Nanobody design against a helix-turn-helix DNA-binding domain protein

The target, a helix-turn-helix DNA-binding domain protein: MSDNQATDGPRFPHVHVELVGQDGNAMSIIGRVAAALRGGGADTREVNQFVNEAMSGDYDNVIATACRWVEVS

The starting nanobody, numbered sequentially along its chain: EVQLLESGGGLVQAGDSLRLSCAASGRTFGIVIMGWFRQAPGKEREFVAAINWIGGVTYYADSVKGRFTISRDNAKNTVYLQMNSLKPEDTAIYYCAALRLGDTNYGADAEDLDYWGQGTQVTVSS

The two are predicted to dock like this:
């Protein structure tokens, strides 16, 4: 059972990504977040984990996953 | 630089299958995602399918789920789009796209994030 101390914030709260439009290109969104995670100190395994999570559902899942991993604006 | 070359398009009948290929060349290390988009006349470009290069996880637009399958051959830096049960509504120019992360490039470097091929025409007649 995971530690229930989790905040309302993302895994990488110092990483900020601006997402444009609700009907945006899912691949572009995933790429922007992946690049931002890499620059914010995420290692290759963490970046691939994000990509796998984001790609495992629909467009709403891409957005939800981004919000769980980075600070979205 | 990454260069993407699509092939396999053509004219087919409704119900037929086609297989598109997209070969990546140039600085291909660091590719994270490859995928397909399409643009029908008078419409905006729309997402079709993508595959995570390392993990092989696939992602599809709802309009093509169950009919299209994306796959990859990492040794050839190539992705494939198998299109089954084609409909006239699938008529479009199909573009390959790739997302690449460099070791020293992060943040707002759009060149590493947005590589596109020239497109291949798919026409499905009734």
């Amino acid at each position: 059972m995971s530690d229930n101390q989790a905040t309302d914030g993302p895994r990488f709260p110092h990483v900020h990504v601006e997402l444009v439009g609700q009907d945006g290109n899912a691949m572009s969104i995933i790429g922007r977040v992946a690049a931002a995670l890499r620059g914010g100190g995420a290692d290759t395994r963490e970046v691939n984990q994000f990509v796998n999570e984001a790609m495992s559902g629909d467009y709403d899942n891409v957005i939800a996953t981004a919000c769980r991993w980075v600070e979205v604006s | 630089e990454v260069q993407l070359l699509e092939s396999g398009g053509g004219l087919v009948q409704a119900g037929d299958s086609l297989r598109l290929s997209c070969a990546a060349s140039g600085r291909t290390f660091g590719i994270v995602i490859m995928g397909w988009f399409r643009q029908a006349p008078g419409k905006e470009r729309e997402f079709v399918a993508a595959i995570n290069w390392i993990g092989g996880v696939t992602y599809y637009a709802d309009s093509v789920k169950g009919r299209f399958t994306i796959s990859r051959d990492n040794a050839k830096n190539t992705v494939y789009l198998q299109m089954n049960s084609l409909k006239p509504e699938d008529t479009a120019i199909y573009y390959c796209a790739a997302l690449r992360l460099g070791d020293t490039n992060y943040g707002a470097d759009a060149e590493d994030l947005d590589y596109w091929g020239q497109g291949t025409q798919v026409t499905v007649s009734s």

All structures here, and all judgments of whether a mutation strengthens, weakens or preserves binding, are computed rather than measured.

1. The first round makes G35Y and T58V in the starting design, our initial template. Gly35 has no stable target contact, and Thr58 grazes target Met55. The variant scores level with the template, which stays until something outscores it. The new Tyr35 packs against target Met27 without evident benefit, while Val58 sits much as the threonine does.

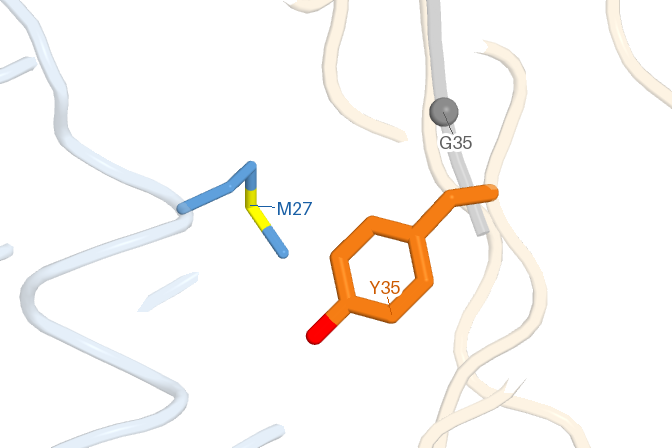
G35Y beside target Met27, with the old side chain in gray, the new in orange and the target in blue. Here and below, any dashes link polar atoms that lie close in one sampled model; the discussion ignores those that don't recur across predictions.

2. Next come Y59T and G107I. The binder's Tyr59 lies against target Ala26 and Met55, and Gly107 just reaches target Ala35. Predicted binding is essentially unchanged. Thr59 gives up target Ala26 but hydrogen bonds to the Met55 backbone, and binder Leu99 picks up target Met27, so gains may offset losses. Ile107 finds no partner.

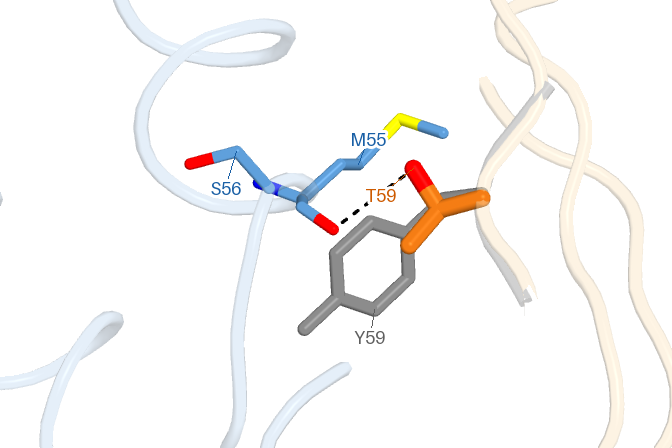
Y59T near target Met55 and Ser56, with the old binder superposed on the new pose.

3. V32I and V57T replace valines that rest on target Val51 and Met55, respectively. The pair is predicted to bind more tightly and becomes the template. Ile32 only brushes target Ala34, Val47 and Val51, while Thr57 keeps Met55 and adds a hydrogen bond to target Asn52. A hydroxyl on a valine-shaped side chain plausibly suits this partly polar patch, though neither mutation is tested alone.

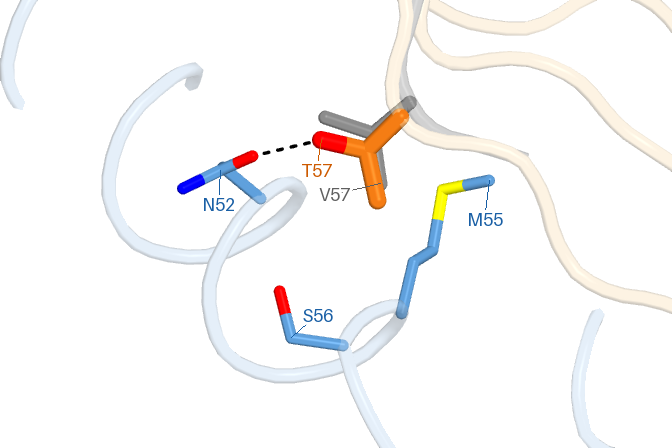
V57T with target Asn52, Met55 and Ser56.

4. This round combines T57R, T104I, G107K and E111G. Thr57 holds that hydrogen bond, Thr104 grazes target Arg38, and the other two lack stable contacts. The combination comes out behind in the prediction. Arg57 lies on target Met55 and Ser56 without the bond, and the rest make marginal contact at most. The lost bond or the added positive charge could be responsible.

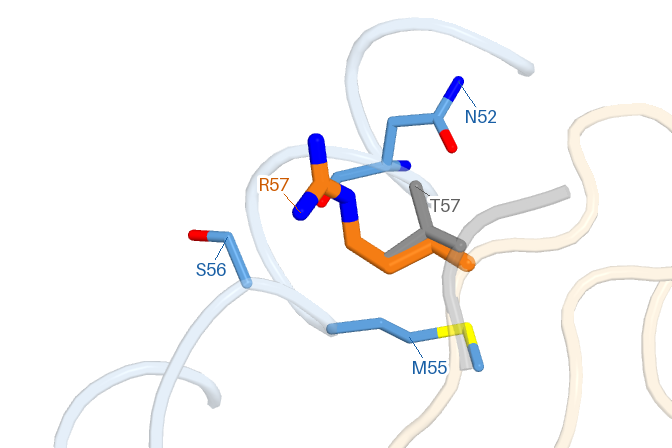
T57R with target Asn52, Met55 and Ser56.

5. I54R and Y106E put charges where Ile54 packs against target Asn48 and Tyr106 skims target Gly39. Together they are expected to reduce affinity. Arg54 still rests on Asn48, while Glu106 leaves the target. Such small contact changes do little to explain the result.

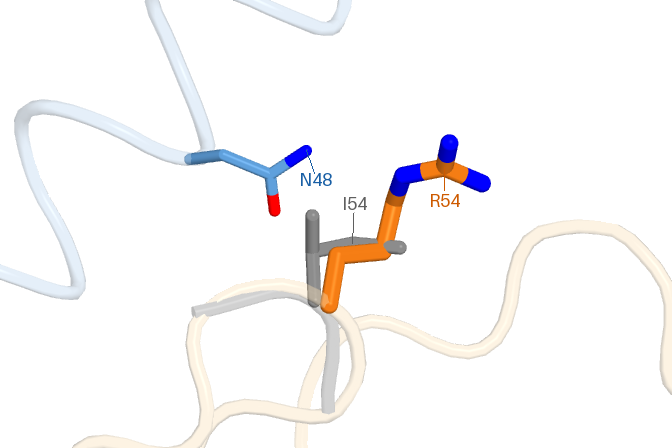
I54R beside target Asn48.

6. I54D changes the same isoleucine on target Asn48, and T57V removes the hydroxyl bonded to target Asn52. The variant scores below the template. Asp54 makes no lasting contact, Val57 retains only packing, and the binder's own Asn52 comes off target Val51. The CDR2 loop seems to lose hold of this helix at several points.

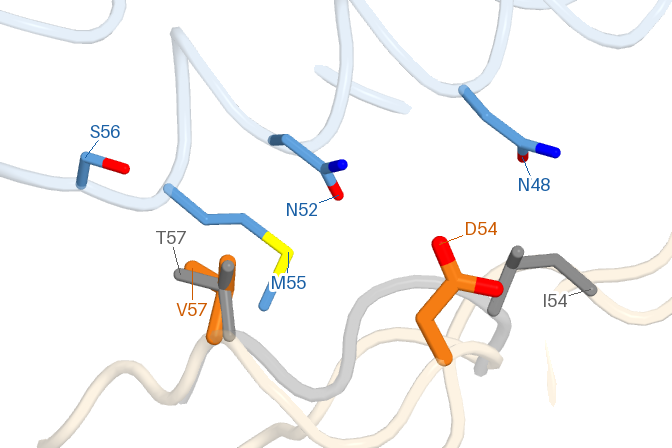
T57V and I54D facing target Asn48, Asn52, Met55 and Ser56.

7. N52D and Y59R also fall in CDR2. Binder Asn52 hydrogen bonds to target Asn48 and covers Val51 and Met55; binder Tyr59 spans target Ala26, Met55, Asp58 and Val62. The mutant is predicted to bind more weakly. Asp52 keeps the packing without the bond, while Arg59 bonds to the target's Gly57 backbone but retains only Met55 of its old partners. Charges may be poorly accommodated on this largely nonpolar surface.

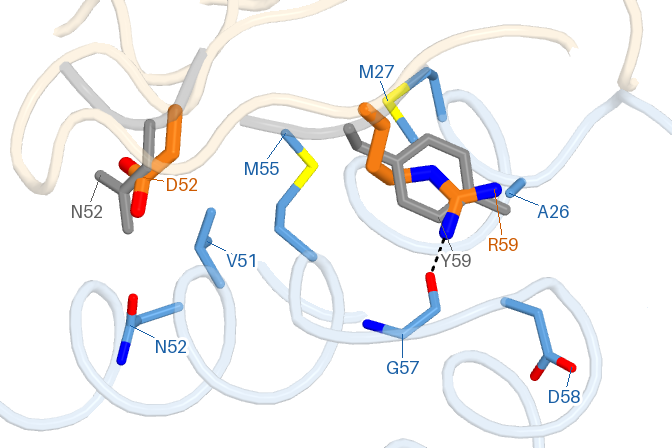
Y59R and N52D among target Ala26, Val51, Met55, Gly57 and Asp58.

8. N52M arrives with G102D, N105Q and A110M. Binder Asn52 bonds to target Asn48, the Gly102 backbone bonds to target Arg38, Asn105 grazes that arginine, and Ala110 is free. The set is predicted to impair binding. Both bonds vanish and the nanobody shifts. Met52 meets target Asn48 and Val51, and Met110 reaches target Ala35, but binder Phe47 and Ala50 leave target Met27, which may cost more than the methionines recover.

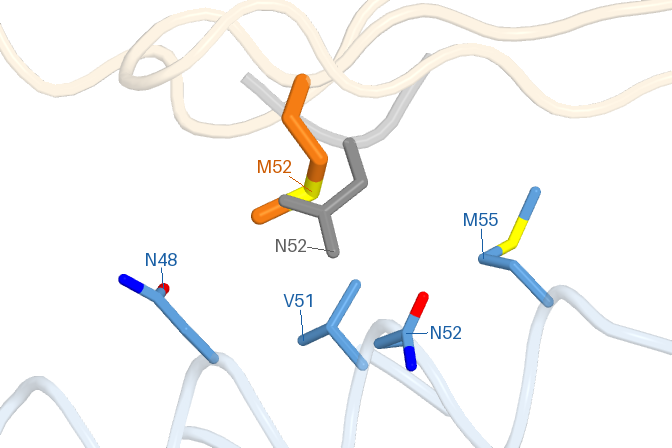
N52M with target Asn48, Val51, Asn52 and Met55.

9. The mutations here are I54V, T57V, L99I and N105D. Ile54 and Thr57 engage target Asn48, Asn52 and Met55, while Leu99 lightly touches target Gly31 and Ala34, and Asn105 target Arg38. The prediction is about even, so the template stands. Ile99 packs against target Met27, and binder Gly107 gains a backbone hydrogen bond with target Ala35. These gains may balance the losses, which include the Thr57 hydrogen bond.

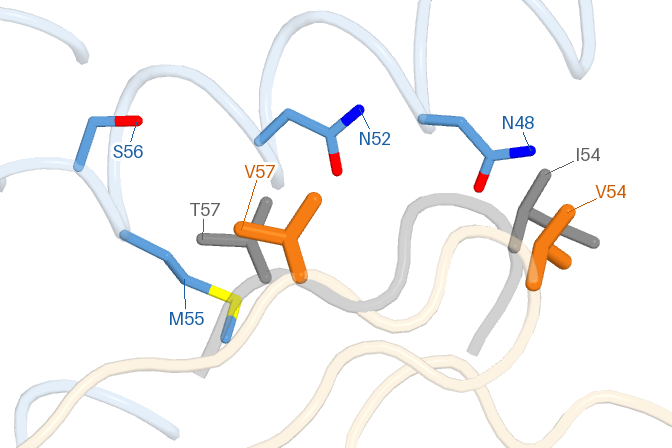
T57V and I54V facing target Asn48, Asn52, Met55 and Ser56.

10. L99Y and L113N replace CDR3 leucines in loose contact, Leu99 with target Gly31 and Ala34, and Leu113 with target Met27. This variant scores below the template. Tyr99 settles on target Gly31, Asn113 grazes target Ala35, and some packing is gained elsewhere. The contacts offer no clear explanation, although an aromatic ring may be awkward here.

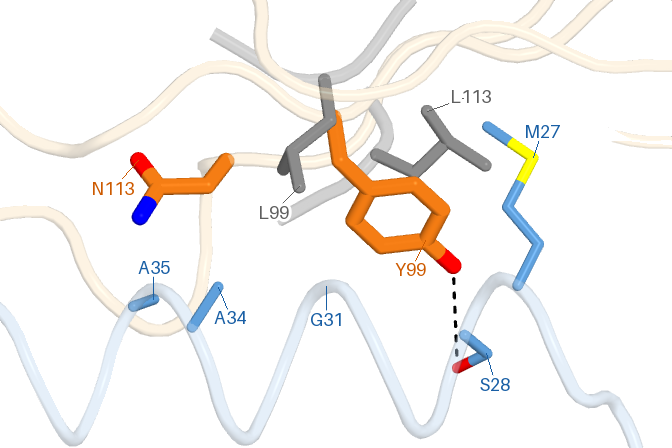
L99Y and L113N near target Met27, Gly31, Ala34 and Ala35.

11. L99S shortens that leucine near target Gly31 and Ala34, and G107H adds a side chain where there is no stable contact. Binding is predicted to be far weaker. Ser99 no longer reaches the target, and His107 only skims target Ala35. Serine may leave a gap where nonpolar bulk is needed, or the loop may resist histidine in place of glycine.

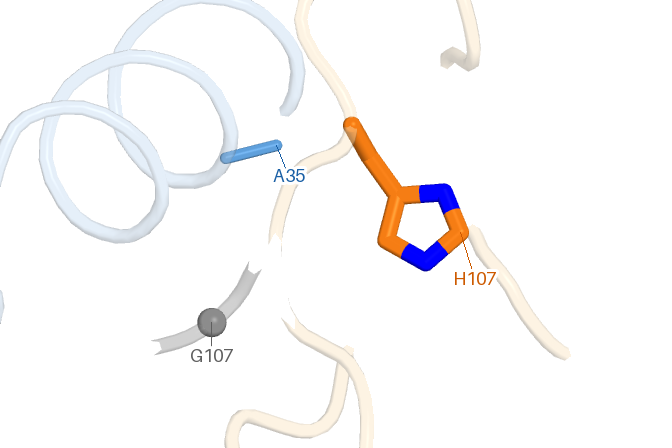
G107H beside target Ala35, with the old binder superposed on the new pose.

12. I33F and G55W introduce aromatic rings where Ile33 sits on target Val51 and Gly55 grazes target Asn48. They come out behind in the prediction. Phe33 reaches target Met27, Val51 and Met55, and Trp55 covers target Asn48, Gln49 and Asn52. However, the pose moves, and binder Phe47 and Ala50 again lose Met27. The extra bulk probably displaces existing packing.

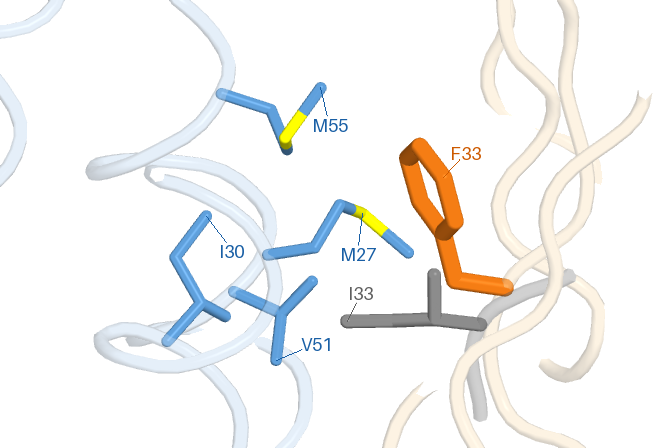
I33F among target Met27, Ile30, Val51 and Met55.

13. This round joins I54R and Y106E with L99I and L113I. Ile54 rests on target Asn48, Tyr106 skims target Gly39, and the leucines loosely meet target Met27, Gly31 and Ala34. The design scores above the template and replaces it. Ile99 packs against target Met27 and Gly31, and Ile113 against Gly31, while Arg54 makes little contact and Glu106 none. Since I54R and Y106E scored lower by themselves in round 5, the isoleucines jointly appear responsible. Their branched shape may fit the helix surface that glycine leaves open.

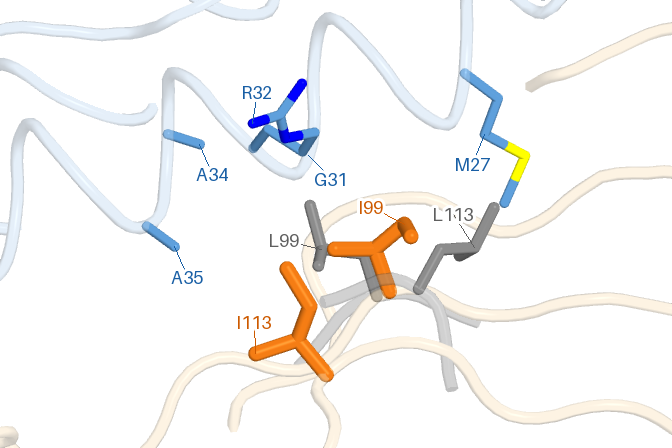
L99I and L113I near target Met27, Gly31, Arg32, Ala34 and Ala35.

14. A98I and I113Q alter an alanine at the edge of target Met27 and the isoleucine on target Gly31. Predicted affinity hardly moves, and the template is retained. Ile98 remains marginal and Gln113 has no stable partner, suggesting that position 113 matters less than position 99.

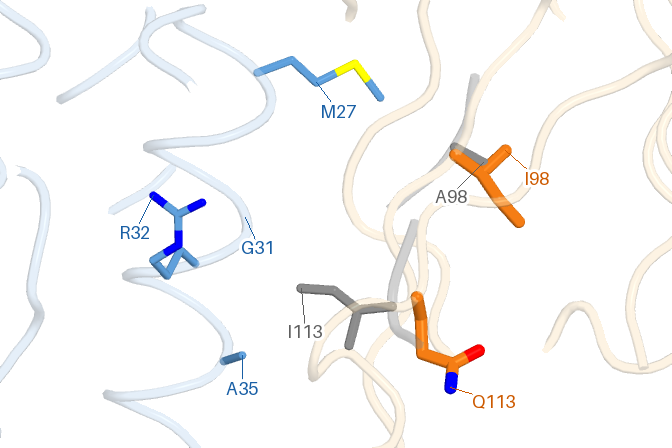
I113Q and A98I near target Met27, Gly31, Arg32 and Ala35.

15. G35L and Y59H follow. Gly35 now just touches target Met27, and binder Tyr59 covers target Ala26, Met55, Asp58 and Val62 while bonding to the backbone of the target's own Tyr59. The pair is expected to reduce affinity sharply. His59 trades those partners for packing and a backbone hydrogen bond at target Gly57. Leu35 gains Met27, but binder Phe37 loses it. Either the smaller footprint at 59 or crowding around the methionine could account for the drop.

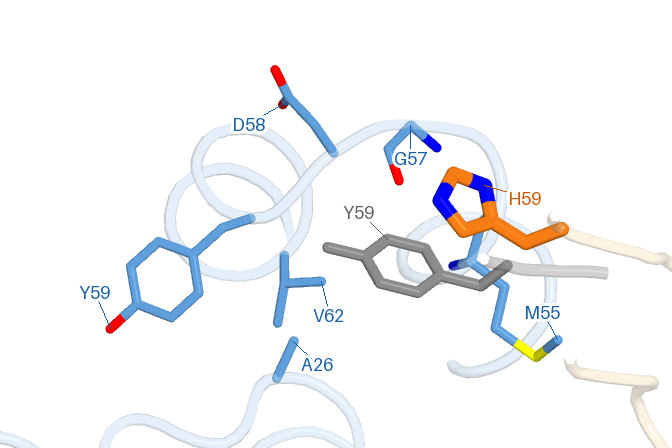
Y59H with target Ala26, Met55, Gly57, Asp58, Tyr59 and Val62.

16. R100D and A108S change CDR3 residues with no stable target contact. They are predicted to improve binding and enter the template. Neither new residue engages the target, but binder Asp112 gains a salt bridge to target Arg32, and Ile113 packs against target Met27. The effect looks indirect: the loop may settle differently, or its more negative charge may suit a helix bearing Arg32 and Arg38.

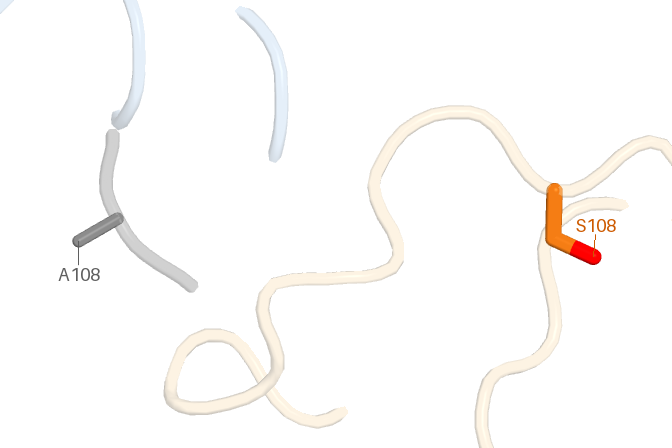
A108S, with the old binder superposed on the new pose and no target residue close enough to draw.

17. R54S and D112W replace an arginine brushing target Thr44 and Asn48 and the aspartate paired with target Arg32. The variant scores far below the template. Trp112 hydrogen bonds to target Ser28 and spreads over Gly31 and Arg32, while Ser54 still grazes target Asn48. The lost salt bridge is a likely cause, though removing Arg54 may contribute.

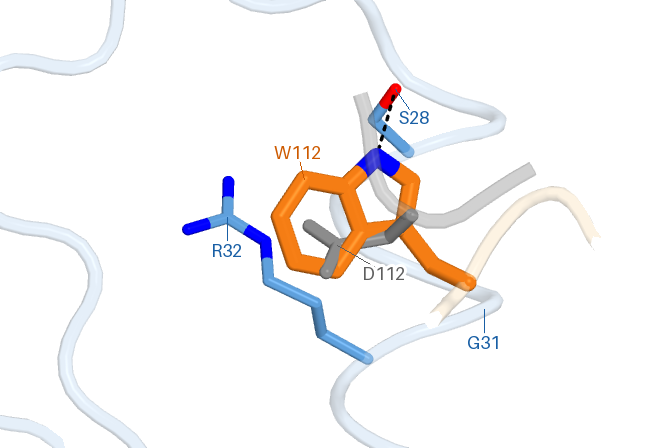
D112W against target Ser28, Gly31 and Arg32.

18. N52V and L101M act on binder Asn52, over target Val51 and Met55, and Leu101, over target Ala34 and Ala35. The mutant is predicted to bind much more weakly. Val52 keeps the same partners, whereas Met101 moves to target Arg38, Thr44 and Val47. Uncovering the alanines may be costly, or asparagine may support CDR2 in a way valine cannot.

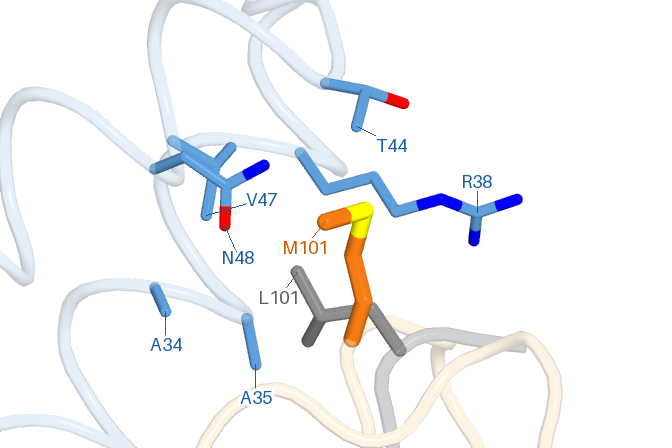
L101M among target Ala34, Ala35, Arg38, Thr44 and Val47.

19. R54N and T57Q change the arginine near target Thr44 and Asn48 and the threonine bonded to target Asn52. They come out far behind in the prediction. Asn54 gains a hydrogen bond to target Asn48, while Gln57 keeps target Met55 but loses the threonine's bond. Round 9 tolerated that loss, so glutamine's length or the removal of Arg54 may also matter.

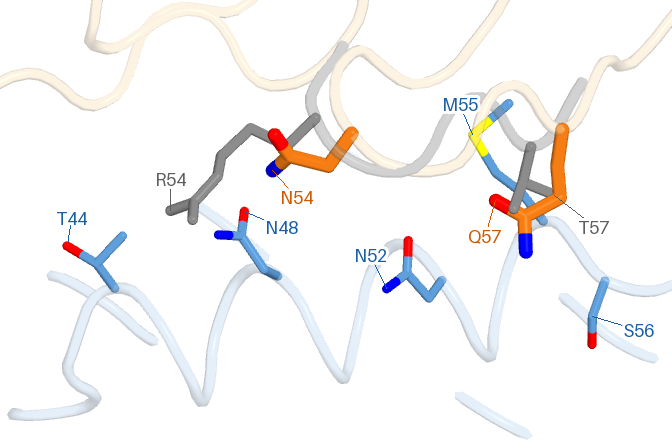
T57Q and R54N along target Thr44, Asn48, Asn52, Met55 and Ser56.

The best design is the template from round 16, carrying V32I, I54R, V57T, L99I, R100D, Y106E, A108S and L113I. It scores far above the starting nanobody, and its interface is modelled with confidence.

Final sequence: EVQLLESGGGLVQAGDSLRLSCAASGRTFGIIIMGWFRQAPGKEREFVAAINWRGGTTYYADSVKGRFTISRDNAKNTVYLQMNSLKPEDTAIYYCAAIDLGDTNEGSDAEDIDYWGQGTQVTVSS

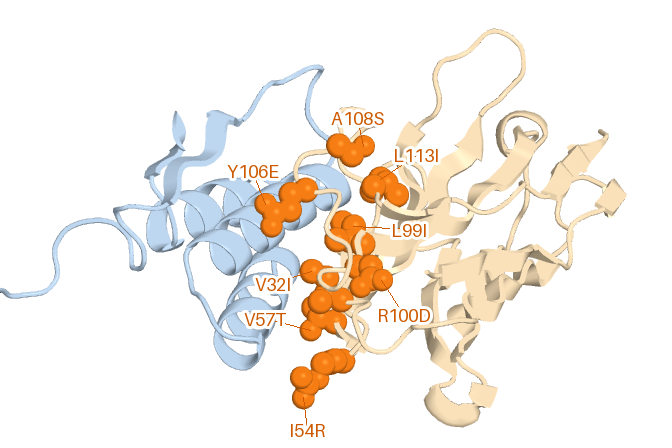
The final complex, with the target in pale blue, the binder in pale orange and the mutated side chains as orange spheres.

The predictions favor a binder that packs closely around the target's Met27 and Met55. Met27 takes a nonpolar surround from binder Ile33, Phe37, Phe47, Ala50, Ile99 and Ile113. Position 99 does best with a medium aliphatic side chain, while 113 is more forgiving. Against Met55, the preferred binder residues are asparagine at 52, a compact threonine at 57 that can bond to target Asn52, and tyrosine at 59, although threonine was tolerated there early on. In CDR3, the favored design covers target Ala34 and Ala35 with Leu101 and pairs an acidic Asp112 with target Arg32.

The predictions disfavor added bulk that pulls the binder off Met27, long side chains at 57, serine or tyrosine at 99, and replacement of binder Asn52 or Asp112. Arg54 also seems worth keeping in the final design despite its slight contact. Because every round changes several residues together, these preferences remain inferences.